User: The target is an endolysin, an enzyme of the kind phages use to break down bacterial cell walls, and the binder is a helical miniprotein of 70 residues.

Target sequence: MKLNKEGYLLITKHEGLSLKAYLCPAKIPTIGYGNTYYPDGKRVTLLDKEITKEFAFDIFKEIADRFAKRVDTLVTKEINQNQFNALVSFAYNVGTGNFSSSTLLKKVNINPSDLSIKSEFLRWNKANKVVINGLTNRRNEEANIYFS

Starting binder: SRYQRILNLIKEELGFSDEEAEKYFKKFRKAVREVFEEQGHDTSAAALDRFYREYPEVVIRYLRKLKALD

Backbone model:
């Protein structure tokens, strides 16, 4: 499976856009649609030059498609496009390492229709051990899309 | 001054008092200095000021999310 237009919109909505390198709350240099590294693997630095919106989407899409490929590999059950988009959005935000070891993924691979999957999305709402409203909102939207 | 303009922007965008704006701007500068050190960049006040001089929105972006932790 691959991301569709709605999948890209879901991720870009929650990541937001910055054409200038900025510091995320975890103190990681970030640019574009939440990218901490470029497609060639180089890390973002705070002194990187401003990028265009077109380049921001190009680097986002290349990296998002890598996440989608990894999620497609990790999910062993048949799922619909909405479920796939929600899982890729989740993996993009929390990282493929956390996704691959998550109870969320385990439950999806047992029964993708398990209603408790909603609570497995919702528990991933913290930064530095503090609940973040923006993360809670994102997890709720991802869960809603998963079951829509 | 650029410093005062940034403090005014912080107050307007985040609803901070003068004291809160100063406190949070100090947190921003400390965070950037730490990252500059880790990345091998110049950590002088002039280098830090150049980082946000043209793009004060990077200050607001960080502090808005930091305020959300409160």
């Amino acid at each position: 499976m691959k991301l569709n237009k709605e999948g890209y919109l879901l991720i870009t909505k929650h990541e937001g856009l910055s054409l200038k390198a900025y510091l995320c709350p975890a103190k990681i240099p970030t640019i574009g649609y939440g990218n901490t590294y470029y497609p060639d693997g180089k890390r973002v630095t705070l002194l990187d030059k401003e990028i265009t919106k077109e380049f921001a989407f190009d680097i986002f899409k290349e990296i998002a498609d890598r996440f989608a490929k990894r999620v497609d590999t990790l999910v062993t059950k048949e799922i619909n496009q909405n479920q796939f988009n929600a899982l890729v959005s989740f993996a993009y935000n929390v990282g493929t390492g956390n996704f691959s070891s998550s109870t969320l993924l385990k439950k999806v691979n047992i029964n993708p229709s398990d209603l408790s999957i909603k609570s497995e999305f919702l528990r991933w709402n913290k930064a530095n051990k503090v609940v973040i409203n923006g993360l809670t909102n994102r997890r709720n939207e991802e869960a809603n899309i998963y079951f829509s | 001054s650029r410093y005062q303009r940034i403090l005014n922007l912080i107050k307007e965008e985040l609803g901070f008092s003068d004291e809160e704006a100063e406190k949070y701007f100090k947190k921003f500068r400390k965070a950037v200095r730490e990252v500059f050190e880790e990345q091998g960049h110049d950590t002088s006040a002039a280098a830090l000021d150049r980082f946000y001089r043209e793009y004060p929105e990077v200050v607001i972006r960080y502090l808005r999310k930091l305020k959300a932790l409160d």

Where is the site?

Advisor: It centres on the target's strand residues Tyr22, Leu23, Cys24, Lys27 and Pro29 and loop residues Lys20, Pro25, Arg43, Thr45, Leu46 and Leu47. The binder meets it mainly with helices 2 and 4. Every structure and effect described here comes from computational prediction rather than measurement.

User: If p.Lys65Arg is made in the binder, is the predicted binding stronger or weaker?

Advisor: Weaker. Lys65, on helix 4, rests against the target's Pro25. Arginine keeps the positive charge but has a broader tip, which may fit poorly there. The variant has no reliable pose to check this against, and the starting design remains the running best.

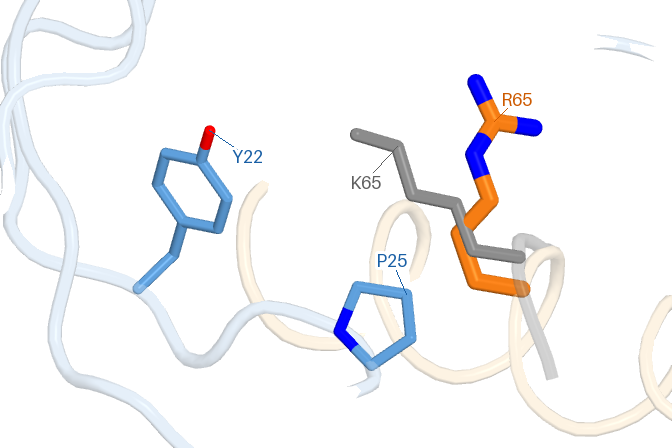
The p.Lys65Arg variant is laid onto the earlier pose near target Tyr22 and Pro25, with the old side chain gray, the new one orange and target residues blue. In every panel, a dashed line is a polar contact in that particular model; the text follows the consensus of the predictions, so the two can differ.

User: Do p.Ala31Gln, p.Arg61Leu and p.Tyr62Phe together help or hurt in the prediction?

Advisor: Neither, though the binder shifts. On helix 4, Leu61 lies against target Leu17, without arginine's hydrogen bond to that backbone or its contact with Tyr22. Phe62 leaves target Leu23 and Cys24 for a hydrophobic patch of Leu17, Ala56, Ile59, Phe60 and Ile63. On helix 2, Gln31 reaches target Glu62. The new contacts may simply offset the old, and none of these changes is kept.

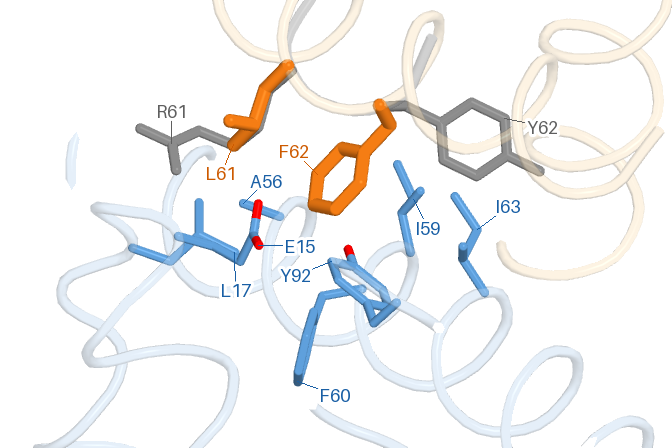
The old binder is laid onto the new pose to show p.Tyr62Phe and p.Arg61Leu near target Leu17, Ala56, Ile59, Phe60 and Ile63.

User: Is the p.Tyr62Gly variant a predicted improvement over the running best?

Advisor: No, it's a step backward, and it is dropped. The binder's Tyr62 covers target Leu23 and Cys24, whereas the glycine variant finds no dependable placement. Glycine removes the ring and tends to loosen helices, and either could be responsible.

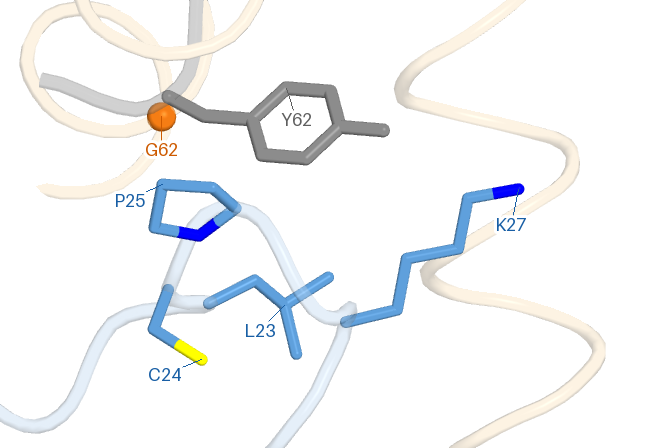
The p.Tyr62Gly change is shown beside target Leu23, Cys24, Pro25 and Lys27.

User: Say whether p.Ala31Lys, p.Val32Glu and p.Phe36Val together hurt or help modelled binding.

Advisor: They hurt badly and are discarded. All lie on helix 2, where Ala31 grazes target Leu23 and Lys27, Val32 grazes Leu23 and Leu46, and Phe36 sits against Leu46 and Leu47. Adding charges beside this largely nonpolar surface while removing a ring plausibly spoils the fit, but no clear pose emerges and no single change can be blamed.

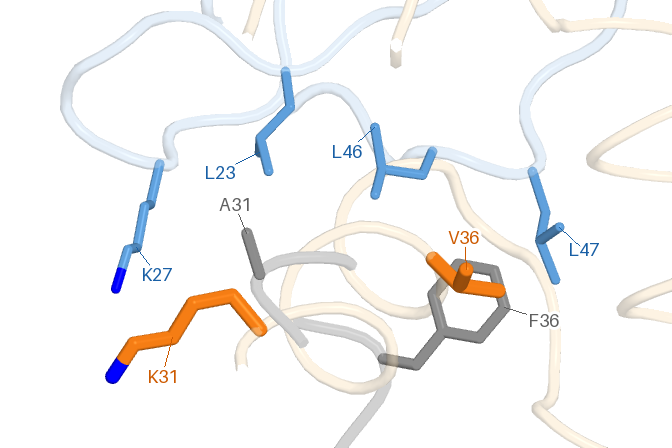
The variant is laid onto the earlier pose, showing p.Ala31Lys and p.Phe36Val near target Leu23, Lys27, Leu46 and Leu47.

User: Do p.Glu34Asp, p.Phe51Trp and p.Tyr62Val leave predicted binding unchanged?

Advisor: No, it goes down, so the starting design stays. The binder's Glu34 forms a salt bridge with target Lys27, and its Phe51, on helix 3, touches Lys20 and Leu46. Aspartate has less reach, tryptophan needs more room, and valine offers Leu23 and Cys24 less surface than tyrosine. Any of these could matter, and the variant's position is too uncertain to tell.

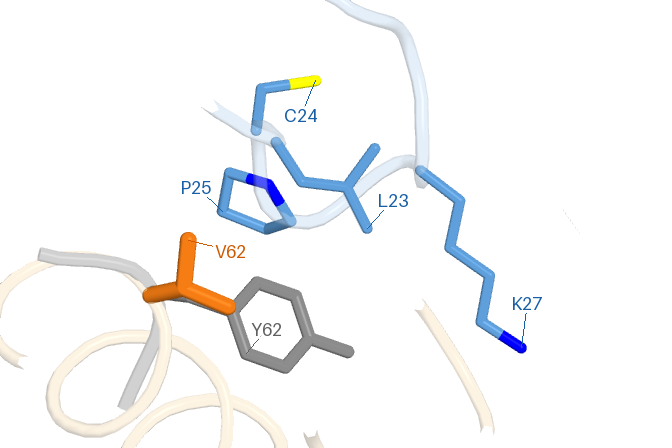
The variant is laid onto the earlier pose, showing p.Tyr62Val near target Leu23, Cys24, Pro25 and Lys27.

User: Determine whether predicted binding rises after p.Lys65Asp.

Advisor: Yes, it rises, making this the running best. Asp65 still touches target Pro25, but the binder repositions, bringing its Ala31 against Lys27 and its Phe51 against Leu47. Given the arginine result, a negative charge may suit this lysine-bearing face better than a positive one, although Asp65 itself shows no salt bridge.

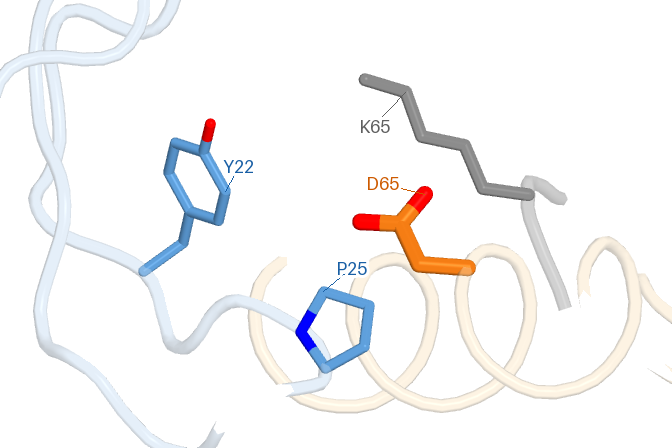
The p.Lys65Asp change is shown near target Tyr22 and Pro25.

User: With p.Arg61Gln and p.Asp65Leu, would you expect a stronger or weaker binder?

Advisor: Weaker, and neither is kept. Gln61 still touches target Tyr22 but lacks the hydrogen bond Arg61 makes to it in the running best, while Leu65 stays on Pro25. The binder's Glu34 also loses its bridge to Lys27, and its Tyr62 leaves Cys24. Either the lost hydrogen bond or the lost negative charge might unsettle the interface.

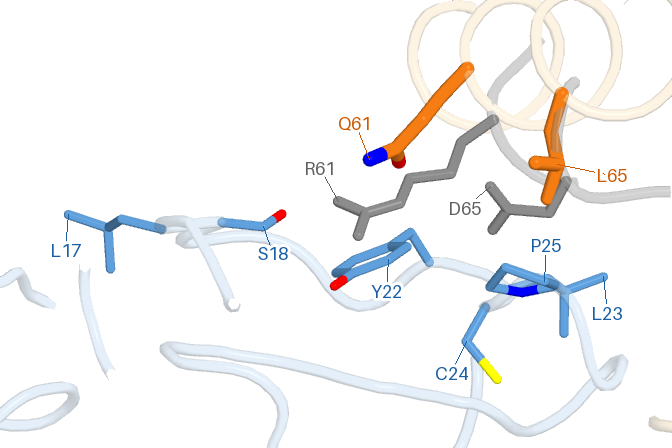
The p.Arg61Gln and p.Asp65Leu changes are shown near target Tyr22, Leu23, Cys24 and Pro25.

User: Do p.Gln39Asp and p.His41Phe help or hurt computed binding?

Advisor: They help, and both carry forward. On helix 2, Gln39 touches target Thr45 and hydrogen bonds to the backbone of Val44 and Leu46; Asp39 instead forms a salt bridge with Arg43. In the following loop, His41 touches Leu47, while the more hydrophobic Phe41 covers Thr45 too. Both look well suited, but their contributions cannot be separated.

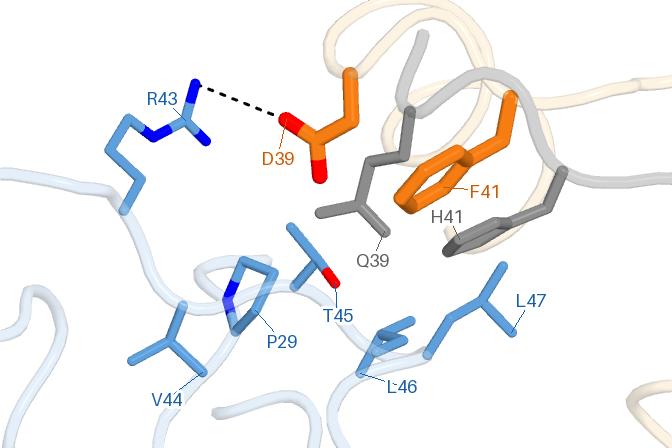
The p.Gln39Asp and p.His41Phe changes are shown near target Arg43, Val44, Thr45, Leu46 and Leu47.

User: Is the variant with p.Asp39Leu and p.Phe51Tyr expected to improve on the running best?

Advisor: No, it's a large step backward and is rejected. Leu39 touches target Thr45 but cannot pair with Arg43. Tyr51 keeps phenylalanine's contacts with Leu46 and Leu47, while bringing a polar hydroxyl near them. The broken salt bridge is the visible loss, though the hydroxyl may cost something too.

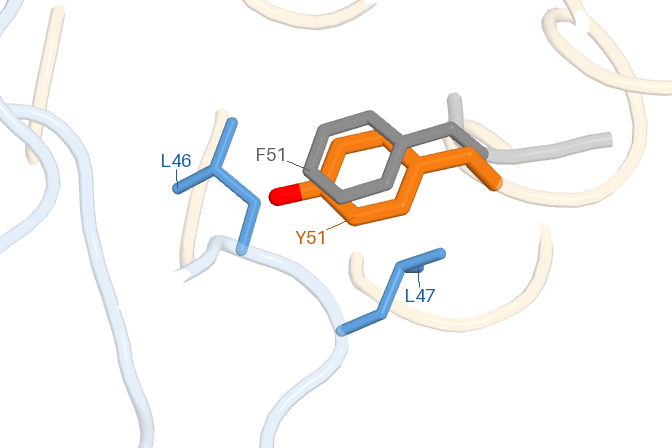
The p.Phe51Tyr change is shown beside target Leu46 and Leu47.

User: Say whether p.Ala31Lys with p.Tyr62Trp hurts or helps in the model.

Advisor: The pair hurts severely and is set aside. The binder's Ala31 now lies against target Lys27, where another lysine could bring crowding and repulsion. Tryptophan may also be too big for Tyr62's place on Leu23 and Cys24. Without a trustworthy pose, both ideas remain inferences.

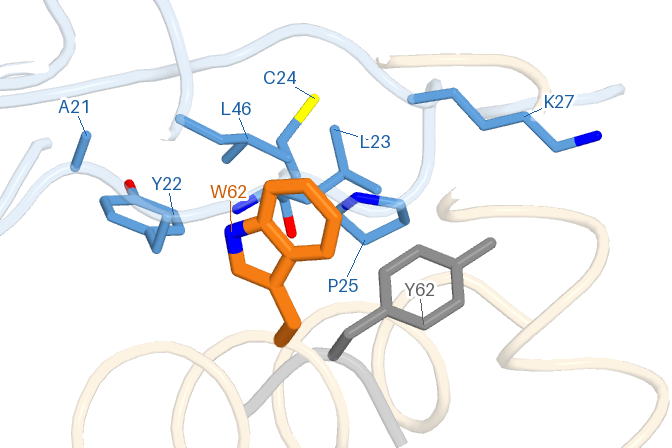
The variant is laid onto the earlier pose, showing p.Tyr62Trp near target Leu23, Cys24, Pro25 and Lys27.

User: Is computed binding unchanged by p.Arg29Met, p.Lys30Glu and p.Val32Leu?

Advisor: No, it goes up, and all three join the running best. The contacts don't explain it: on helix 2, positions 29 and 30 have no consistent target partner before or after, and Leu32, like valine, only brushes Leu46. A less positive binder or a steadier helix might be the reason.

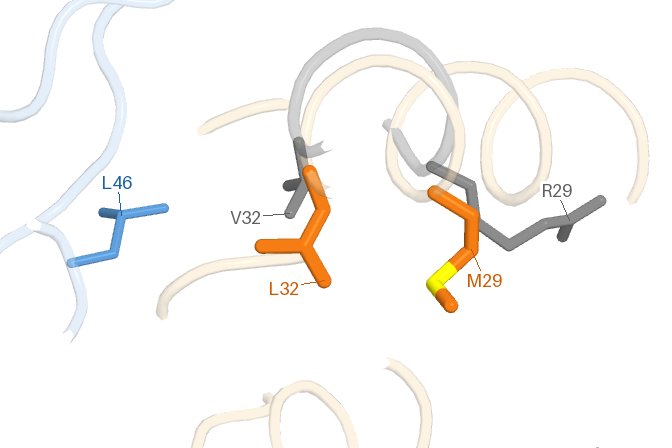
The p.Val32Leu and p.Arg29Met changes are shown with target Leu46.

User: Determine whether modelled binding rises after p.Tyr62Phe alone.

Advisor: No, it stays flat, so tyrosine stays. Both rings lie against target Leu23, Cys24 and Pro25. Together with the glycine result, this suggests that the ring matters and its hydroxyl is dispensable.

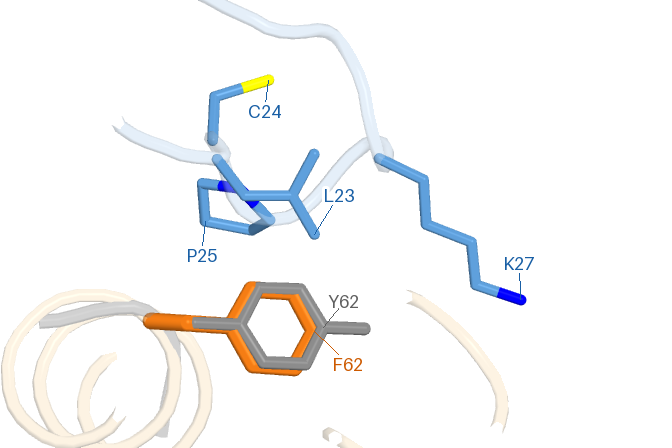
The p.Tyr62Phe change is shown beside target Leu23, Cys24, Pro25 and Lys27.

User: If p.Phe36Leu and p.Tyr62Trp are made, is the binder predicted to be stronger or weaker?

Advisor: Much weaker, and both are dropped. Leu36 keeps target Leu47 but loses Leu46. Trp62 keeps Leu23 and hydrogen bonds to the Cys24 backbone, yet no longer lies snugly on Cys24 and Pro25. The salt bridge from binder Glu38 to target Arg43 also disappears. Poorer nonpolar packing seems to outweigh the new bond, though neither change is isolated.

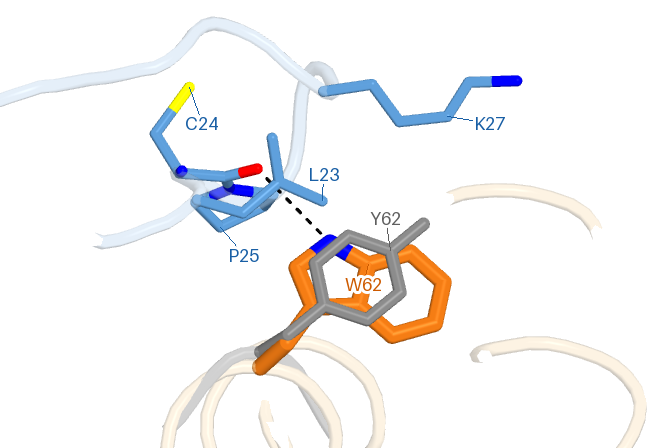
The p.Tyr62Trp change is shown beside target Leu23, Cys24, Pro25 and Lys27.

User: Does p.Asp39Leu by itself help or hurt predicted binding?

Advisor: It hurts, so Asp39 stays. Leucine retains the contact with target Thr45 but gives up the bridge to Arg43. The binder's Val35 also comes off Leu46, and its Phe36 off Leu46 and Leu47. The charge pair therefore appears to help seat this end of helix 2.

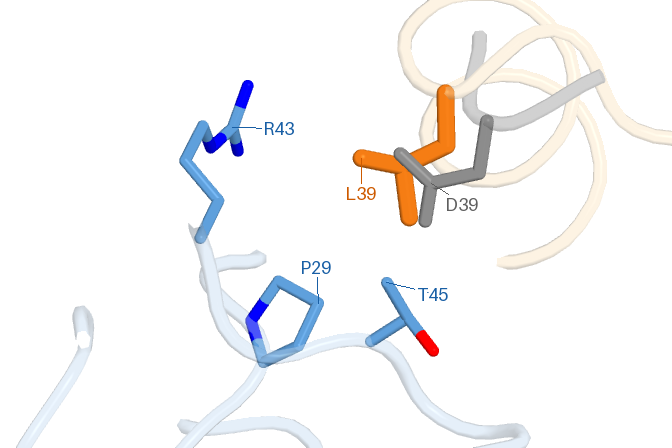
The p.Asp39Leu change is shown near target Pro29, Arg43 and Thr45.

User: Is the p.Glu38Tyr variant a computed improvement over the running best?

Advisor: Yes, an improvement, and it is adopted. Glu38, on helix 2, forms a salt bridge with target Arg43, whereas Tyr38 lies against that side chain. Aromatic rings can pack well on arginine, and with Asp39 already supplying a countercharge, added surface may be worth more than a second acid.

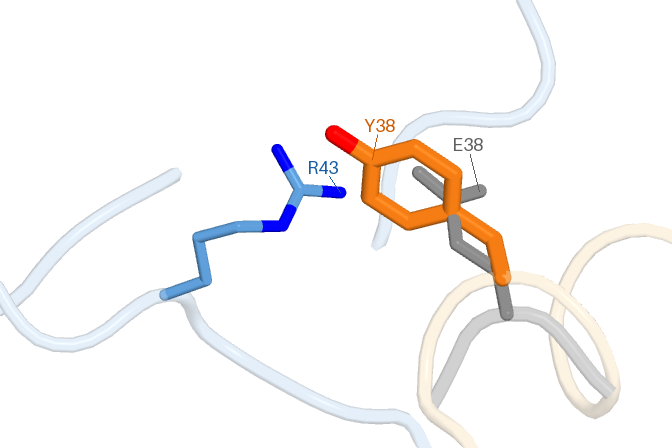
The p.Glu38Tyr change is shown beside target Arg43.

User: Say whether p.Tyr38Asp hurts or helps the expected binding.

Advisor: It hurts, and Tyr38 is retained. Asp38 hardly reaches target Arg43, so it offers neither tyrosine's packing nor glutamate's salt bridge. It is probably too short for its charge to be useful here.

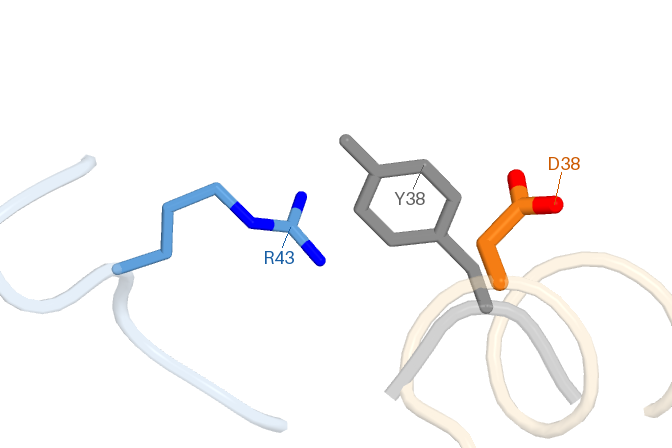
The p.Tyr38Asp change is shown beside target Arg43.

User: Does p.Tyr3His leave predicted binding unchanged?

Advisor: Yes, essentially unchanged, and it is not kept. Position 3 is on helix 1, and neither side chain makes lasting contact with the target, which likely explains the indifference.

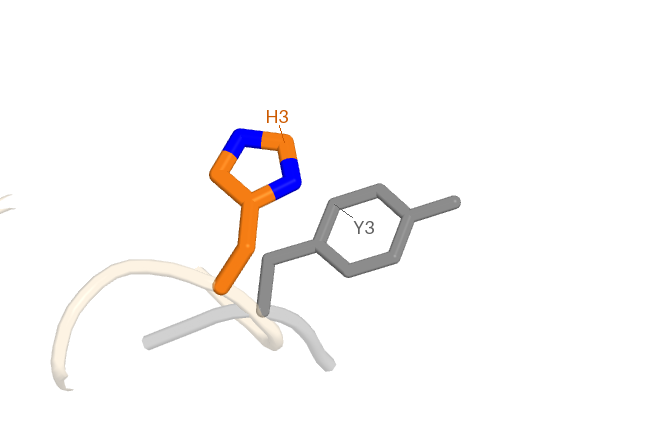
The p.Tyr3His change is shown with no target residue close enough to be drawn.

User: Which design is best overall?

Advisor: The one carrying p.Arg29Met, p.Lys30Glu, p.Val32Leu, p.Glu38Tyr, p.Gln39Asp, p.His41Phe and p.Lys65Asp. It is predicted to bind far better than the start, with a confidently modelled interface.

Its sequence: SRYQRILNLIKEELGFSDEEAEKYFKKFMEALREVFEYDGFDTSAAALDRFYREYPEVVIRYLRDLKALD

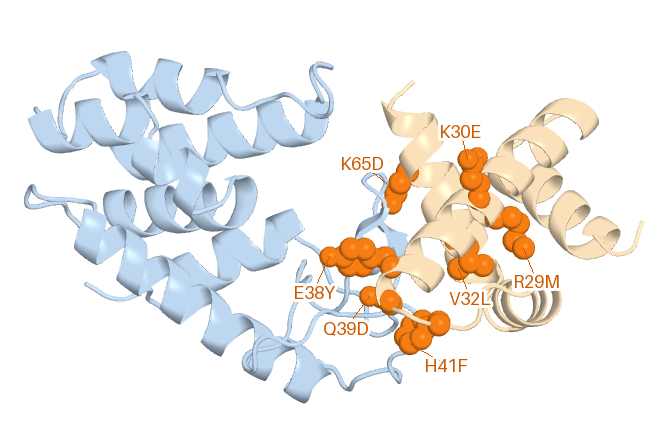
The whole final complex is shown with the target pale blue, the binder pale orange and side chains that differ from the start as orange spheres.

User: What does this target want from a binder?

Advisor: The predictions favor a nonpolar core bordered by well-placed acids. Binder Val35 sits among target Leu23, Lys27, Pro29 and Leu46, while phenylalanines at 36, 41 and 51 cover the Thr45 to Leu47 loop. Position 62 favors tyrosine or phenylalanine against Leu23, Cys24 and Pro25. Binder Arg61 rests on target Tyr22, Tyr55 on Lys20, and Leu69 on Pro25 and Ile132.

At the edges, Glu34 pairs with target Lys27, and Arg43 is best served by an acid at 39 and a ring at 38. Aspartate is preferred at 65.

The predictions argue against lysine or arginine at 65, glycine at 62, leucine at 39 and aspartate at 38. Lysine at 31, tryptophan or valine at 62, and replacements for Phe36 or Phe51 also look unfavorable, though they appear only alongside other changes.